The target is an aryl carrier-like protein from Actinomycetes.

Target sequence: MALTMQQIREDVADVLGEDPADIPDDENLADYGLDSVRLMSLVERWRREHGADITFVALAERPAIEAWSPLLGAEA

Starting nanobody, numbered sequentially along the chain: QVQLVESGGGLVQAGDSLRLSCAASGRTDSILAVAWFRQAPGKEREFVAAILWRRGKTYYADSVRGRFTISKDNAKNTVNLRMNSLKSEDTAIYYCAAIPDGGIFNFTEAENYDYWGQGTQVTVSS

Every structure and binding outcome here is a computed prediction, not a measurement.

When leucine 52 to arginine and arginine 55 to valine are introduced into the starting nanobody, predicted binding declines. Both sit in CDR2, where Leu52 packs against the target's Tyr32 and Arg55 against its Asp31 and Tyr32. The variant has no reliable pose, so its contacts are unknown, but valine may be too short to cover that surface. The starting design remains the running best.

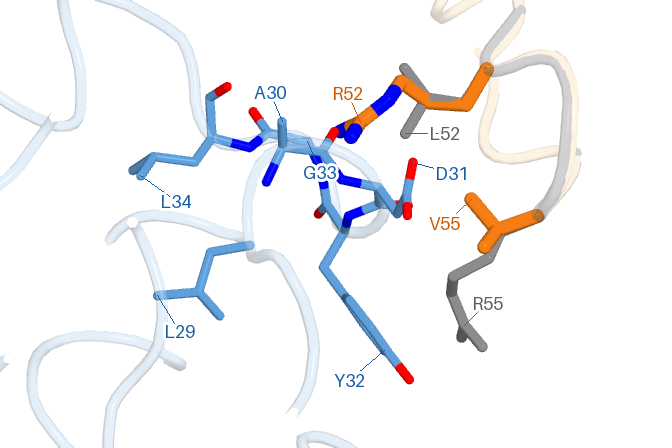
Leucine 52 to arginine and arginine 55 to valine, overlaid on the earlier pose near target Asp31 and Tyr32, with old side chains gray, new ones orange and target residues blue. In every panel, a dashed line is a polar contact in that particular model; the text goes by what most predictions agree on, which may be fewer bonds.

If I had to sum up the prediction for leucine 52 to methionine, arginine 55 to asparagine and isoleucine 104 to leucine in a word, it would be worse. Ile104, in CDR3, nestles among the target's Ala30, Leu34, Asp35, Ser36, Leu39, Ala60 and Pro63. Leucine branches differently and might fit less snugly, though with no settled pose, the CDR2 substitutions could equally be responsible.

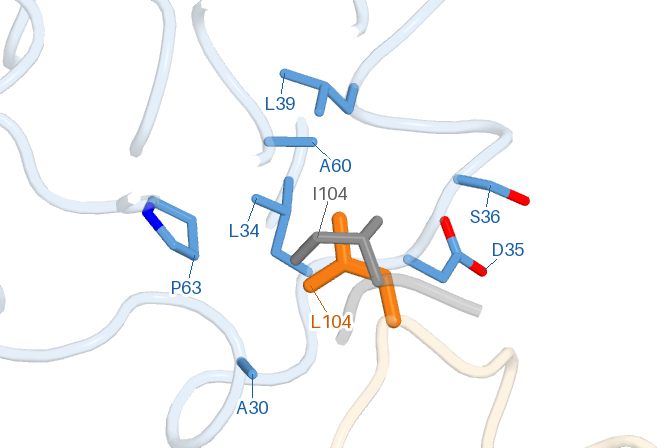
Isoleucine 104 to leucine, with target Leu34, Leu39, Ala60 and Pro63.

Modeling suggests that lysine 57 to serine and asparagine 106 to glycine loosen binding relative to the running best. Lys57, in CDR2, forms a salt bridge with the target's Glu18 and a hydrogen bond to its Leu16 backbone, while the backbone of Asn106 bonds to target Ser36. No dependable pose emerges. Serine lacks lysine's reach and charge, and glycine may make CDR3 too flexible.

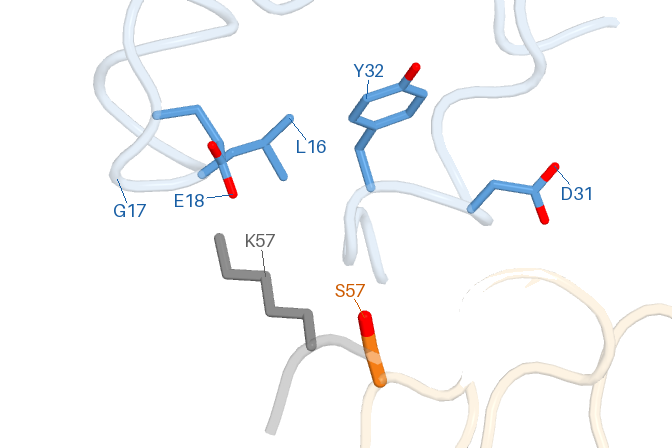
Lysine 57 to serine, with target Leu16 and Glu18.

Leucine 52 to arginine, phenylalanine 105 to histidine and glutamate 109 to leucine together are predicted to reduce affinity. In the running best, Phe105 makes a backbone-to-backbone hydrogen bond with target Ser36, and Glu109 has no lasting contact. The variant cannot be placed with confidence. Arginine 52 again accompanies a decline, hinting that a charge suits this packing site poorly, but it is never tested alone.

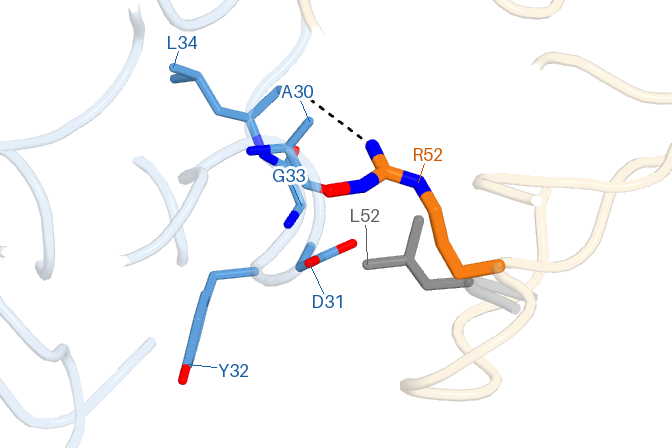
Leucine 52 to arginine, with target Ala30, Asp31 and Tyr32.

Following arginine 54 to histidine and isoleucine 104 to tryptophan, the complex shows impaired binding in the model. Arg54, in CDR2, forms a salt bridge with target Asp31, which a shorter, mostly neutral histidine is unlikely to keep. Tryptophan may also overfill the space around Ile104. The pose is too uncertain to test either idea.

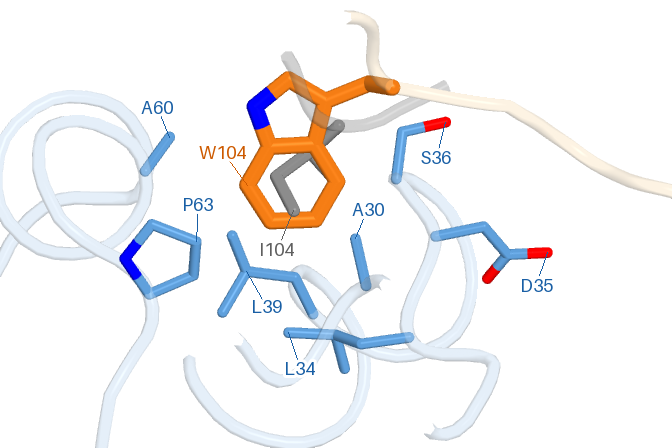
Isoleucine 104 to tryptophan, with target Leu34, Ser36, Leu39 and Pro63.

The computed effect of arginine 55 to phenylalanine, isoleucine 104 to threonine and phenylalanine 105 to tryptophan is detrimental. These substitutions remove a positive charge beside target Asp31, put a smaller, polar residue in a largely hydrophobic spot, and add bulk where CDR3 meets target Ser36. Any of them could explain why no clear pose appears.

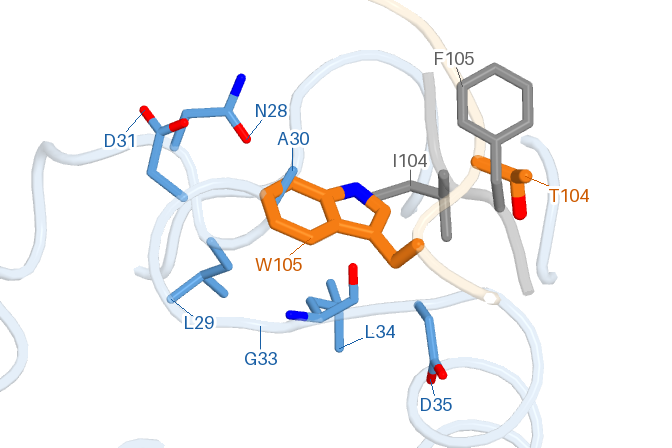
Phenylalanine 105 to tryptophan and isoleucine 104 to threonine, overlaid on the earlier pose near target Ala30, Leu34 and Asp35.

When leucine 32 to alanine, arginine 55 to asparagine and glycine 103 to aspartate enter the running best, predicted binding declines. The nanobody's Leu32, in CDR1, rests on target Ala30, which Gly103 only grazes. The new placement is unresolved, but alanine offers less packing surface, and the other substitutions make the nanobody more negative against an acidic target. The starting design still stands.

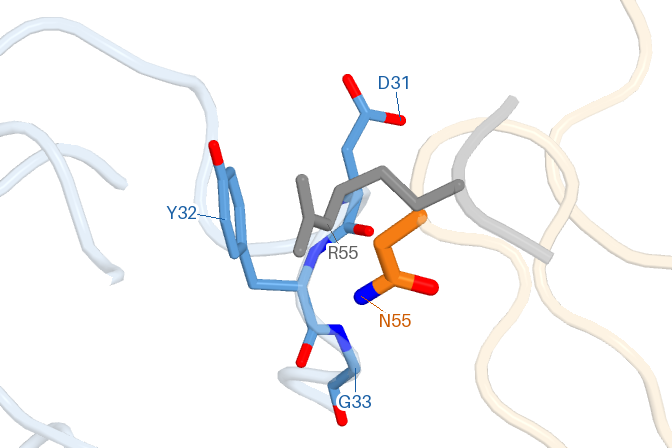
Arginine 55 to asparagine, overlaid on the earlier pose near target Asp31 and Tyr32.

In a word, the prediction for arginine 55 to lysine, tyrosine 59 to arginine and phenylalanine 105 to proline is better. Lys55 keeps the packing on target Asp31 and Tyr32 and adds a salt bridge to Glu27. Tyr59 only brushes the target, whereas Arg59 hydrogen-bonds to its Gly33 backbone, forms a salt bridge with Asp35 and packs on Gly33 and Arg38, despite the latter's like charge. Pro105 preserves the backbone bond to target Ser36 and may stiffen the loop.

Elsewhere, Leu52 gains packing on target Asp31, Lys57 bonds to the backbone of target Tyr32, and Asn106 loses its bond to target Ser36. Better charge pairing plausibly helps, though no substitution is isolated. All three carry forward as the running best.

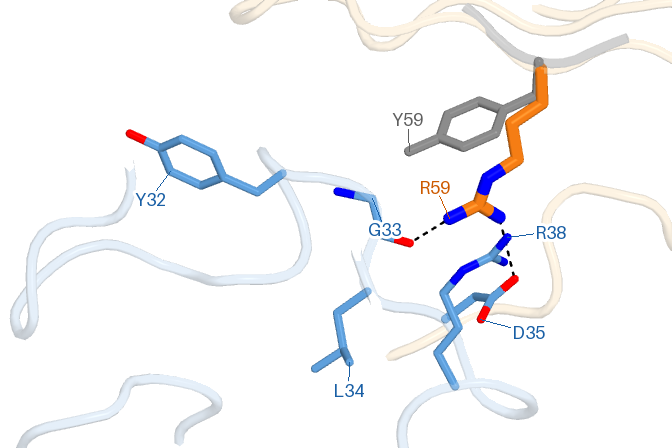
Tyrosine 59 to arginine, with target Gly33, Asp35 and Arg38.

Modeling suggests that leucine 52 to tryptophan and aspartate 114 to alanine greatly loosen binding. Leu52 lies against target Asp31 and Tyr32, while Asp114, in CDR3, makes no persistent contact. The variant yields no trustworthy pose, and the contacts do not explain so large a drop. The pair is set aside.

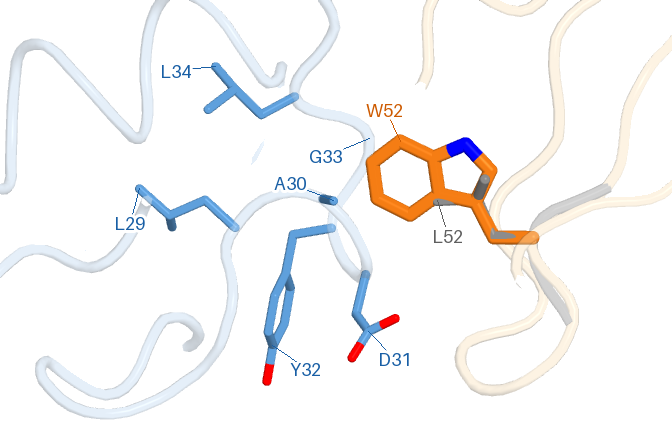
Leucine 52 to tryptophan, overlaid on the earlier pose near target Ala30, Asp31 and Tyr32.

Glycine 103 to isoleucine, phenylalanine 107 to threonine and asparagine 112 to aspartate, compared with the running best, are predicted to reduce affinity. In CDR3, Phe107 packs on target Gly33 and Asp35, but Thr107 only skims Asp35. Neither Ile103 nor Asp112 holds a contact, and Arg59 loses its bond to the target's Gly33 backbone. The thinner contact along this target loop probably accounts for the decline.

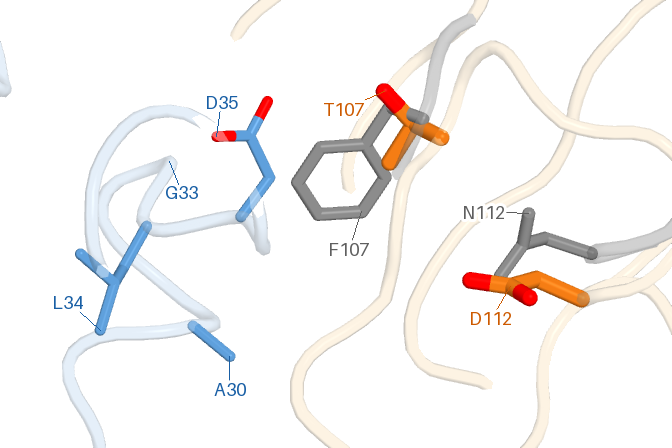
Phenylalanine 107 to threonine and asparagine 112 to aspartate, with target Gly33 and Asp35.

Following arginine 59 to tyrosine, phenylalanine 107 to tyrosine and alanine 110 to proline, the complex shows severely impaired predicted binding. Tyrosine 59 cannot supply arginine's salt bridge to target Asp35. Tyr107 adds a hydroxyl in the same area, and proline could reshape CDR3, although Ala110 itself has no stable contact. Without a credible pose, these effects cannot be separated.

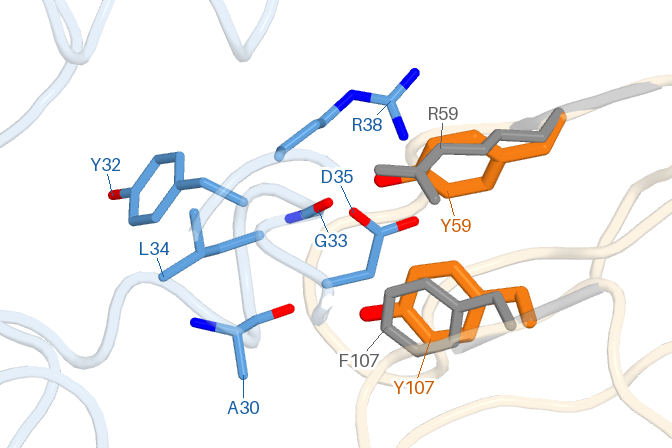
Arginine 59 to tyrosine and phenylalanine 107 to tyrosine, overlaid on the earlier pose near target Gly33, Asp35 and Arg38.

The predicted effect of leucine 52 to tryptophan and glycine 103 to isoleucine is favorable. Where Leu52 packs on target Asp31 and Tyr32, Trp52 packs on Asp31 and Gly33 and hydrogen-bonds to the Ala30 backbone, something leucine's side chain cannot do. Ile103, like glycine, only grazes target Ala30. Lys57 trades its bond to target Tyr32 for packing, and Ile104 gains packing on target Ala30. Meanwhile, Arg59 loses its salt bridge and Phe107 leaves target Gly33.

Each substitution has already appeared in a poorer design, so their value seems to depend on their partners. Both join the running best.

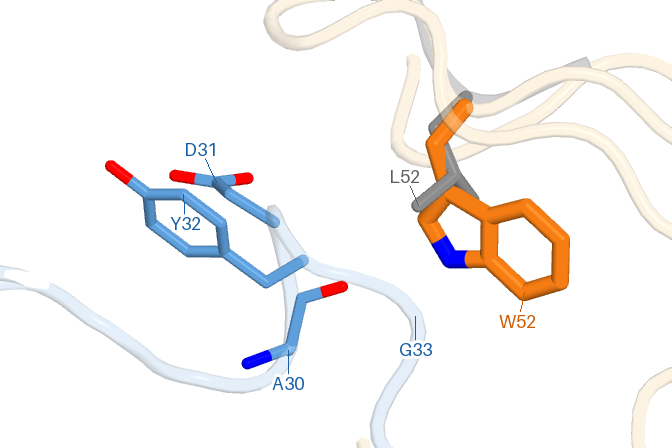
Leucine 52 to tryptophan, with target Ala30, Asp31, Tyr32 and Gly33.

When lysine 55 to arginine and arginine 59 to tyrosine are introduced, computed binding declines sharply. Arg55 matches lysine's salt bridge to target Glu27 and its packing on Asp31 and Tyr32. Tyr59, however, gives up the bond to the target's Gly33 backbone and hardly reaches Arg38, and Ile104 slips off target Leu34. Position 59 is the likelier cause, consistent with the earlier design that restores tyrosine there.

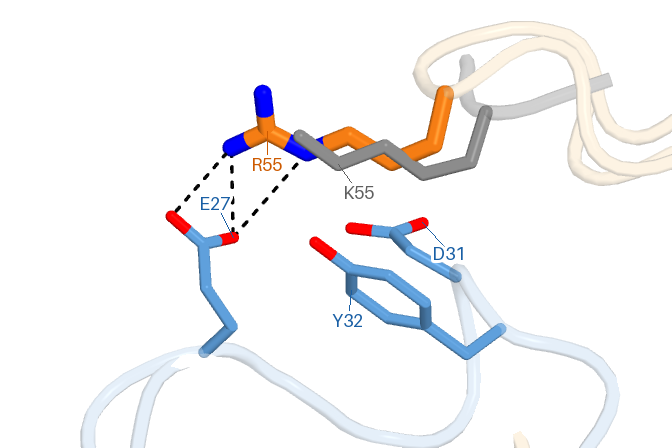
Lysine 55 to arginine, with target Glu27, Asp31 and Tyr32.

Summed up briefly, the prediction for arginine 54 to histidine and phenylalanine 107 to leucine is much worse. Arg54 pairs with target Asp31 and Phe107 leans on target Asp35, but the variant has no well-defined pose. Both designs containing His54 fare poorly, which suggests the salt bridge matters, though each has another substitution.

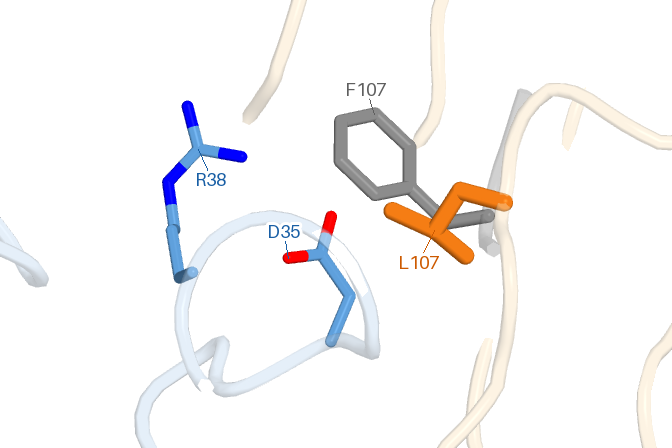
Phenylalanine 107 to leucine, with target Asp35 and Arg38.

The modeled complex suggests that phenylalanine 107 to threonine, asparagine 112 to aspartate and aspartate 114 to alanine tighten binding. Thr107 keeps the packing on target Asp35 and adds a hydrogen bond to it, a natural pairing of hydroxyl and carboxylate. Arg59 regains its salt bridge to that residue, while Ile104 gains packing on target Ser36 and loses it on Ala30 and Leu34. Positions 112 and 114 stay without steady contacts.

Thr107 makes no such bond in the earlier design that lacks Trp52 and Ala114, so context again appears to matter. All three substitutions carry forward.

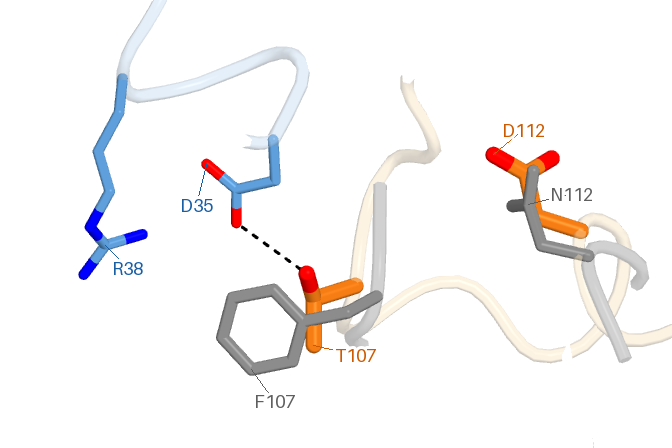
Phenylalanine 107 to threonine and asparagine 112 to aspartate, with target Asp35 and Arg38.

Tryptophan 52 to glutamine, isoleucine 104 to tyrosine and asparagine 106 to tryptophan are predicted to reduce affinity greatly. No convincing pose remains. Glutamine lacks the broad ring that covers target Asp31 and Gly33. The new aromatics may crowd CDR3, where Ile104 fits against target Asp35, Ser36, Ala60 and Pro63, and Asn106 lightly touches target Ser36 and Val37.

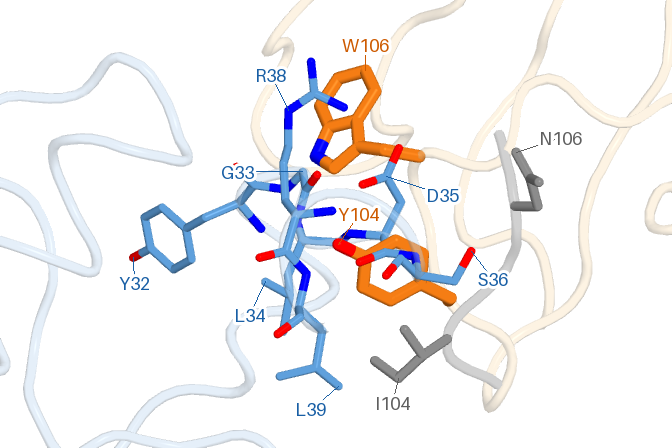
Isoleucine 104 to tyrosine and asparagine 106 to tryptophan, overlaid on the earlier pose near target Asp35, Ser36 and Leu39.

The best design overall carries Trp52, Lys55, Arg59, Ile103, Pro105, Thr107, Asp112 and Ala114. It is predicted to bind far better than the starting nanobody, with a confidently modeled interface.

Final sequence: QVQLVESGGGLVQAGDSLRLSCAASGRTDSILAVAWFRQAPGKEREFVAAIWWRKGKTRYADSVRGRFTISKDNAKNTVNLRMNSLKSEDTAIYYCAAIPDGIIPNTTEAEDYAYWGQGTQVTVSS

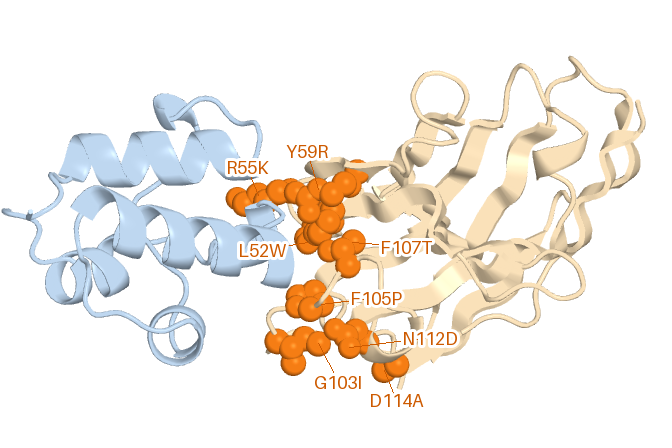
The final complex, with the target pale blue, the nanobody pale orange and side chains that differ from the start as orange spheres.

For this target, the predictions favor long, positively charged side chains along CDR2: Arg54 for the target's Asp31, Lys55 for its Glu27, Lys57 for its Glu18, and Arg59 for its Asp35 and Gly33 backbone. In the right company, they also favor tryptophan at 52, bonding to the backbone of target Ala30, on which Leu32 packs. In CDR3, they favor isoleucine at 104 against target Ala60 and Pro63, a backbone at 105 that bonds to target Ser36, as proline's does, and a small hydrogen-bond donor at 107 for target Asp35.

They disfavor designs that remove the CDR2 positive charges, put arginine at 52 or replace Ile104, even with leucine. Because every design changes several residues at once, these preferences are best carried over as combinations.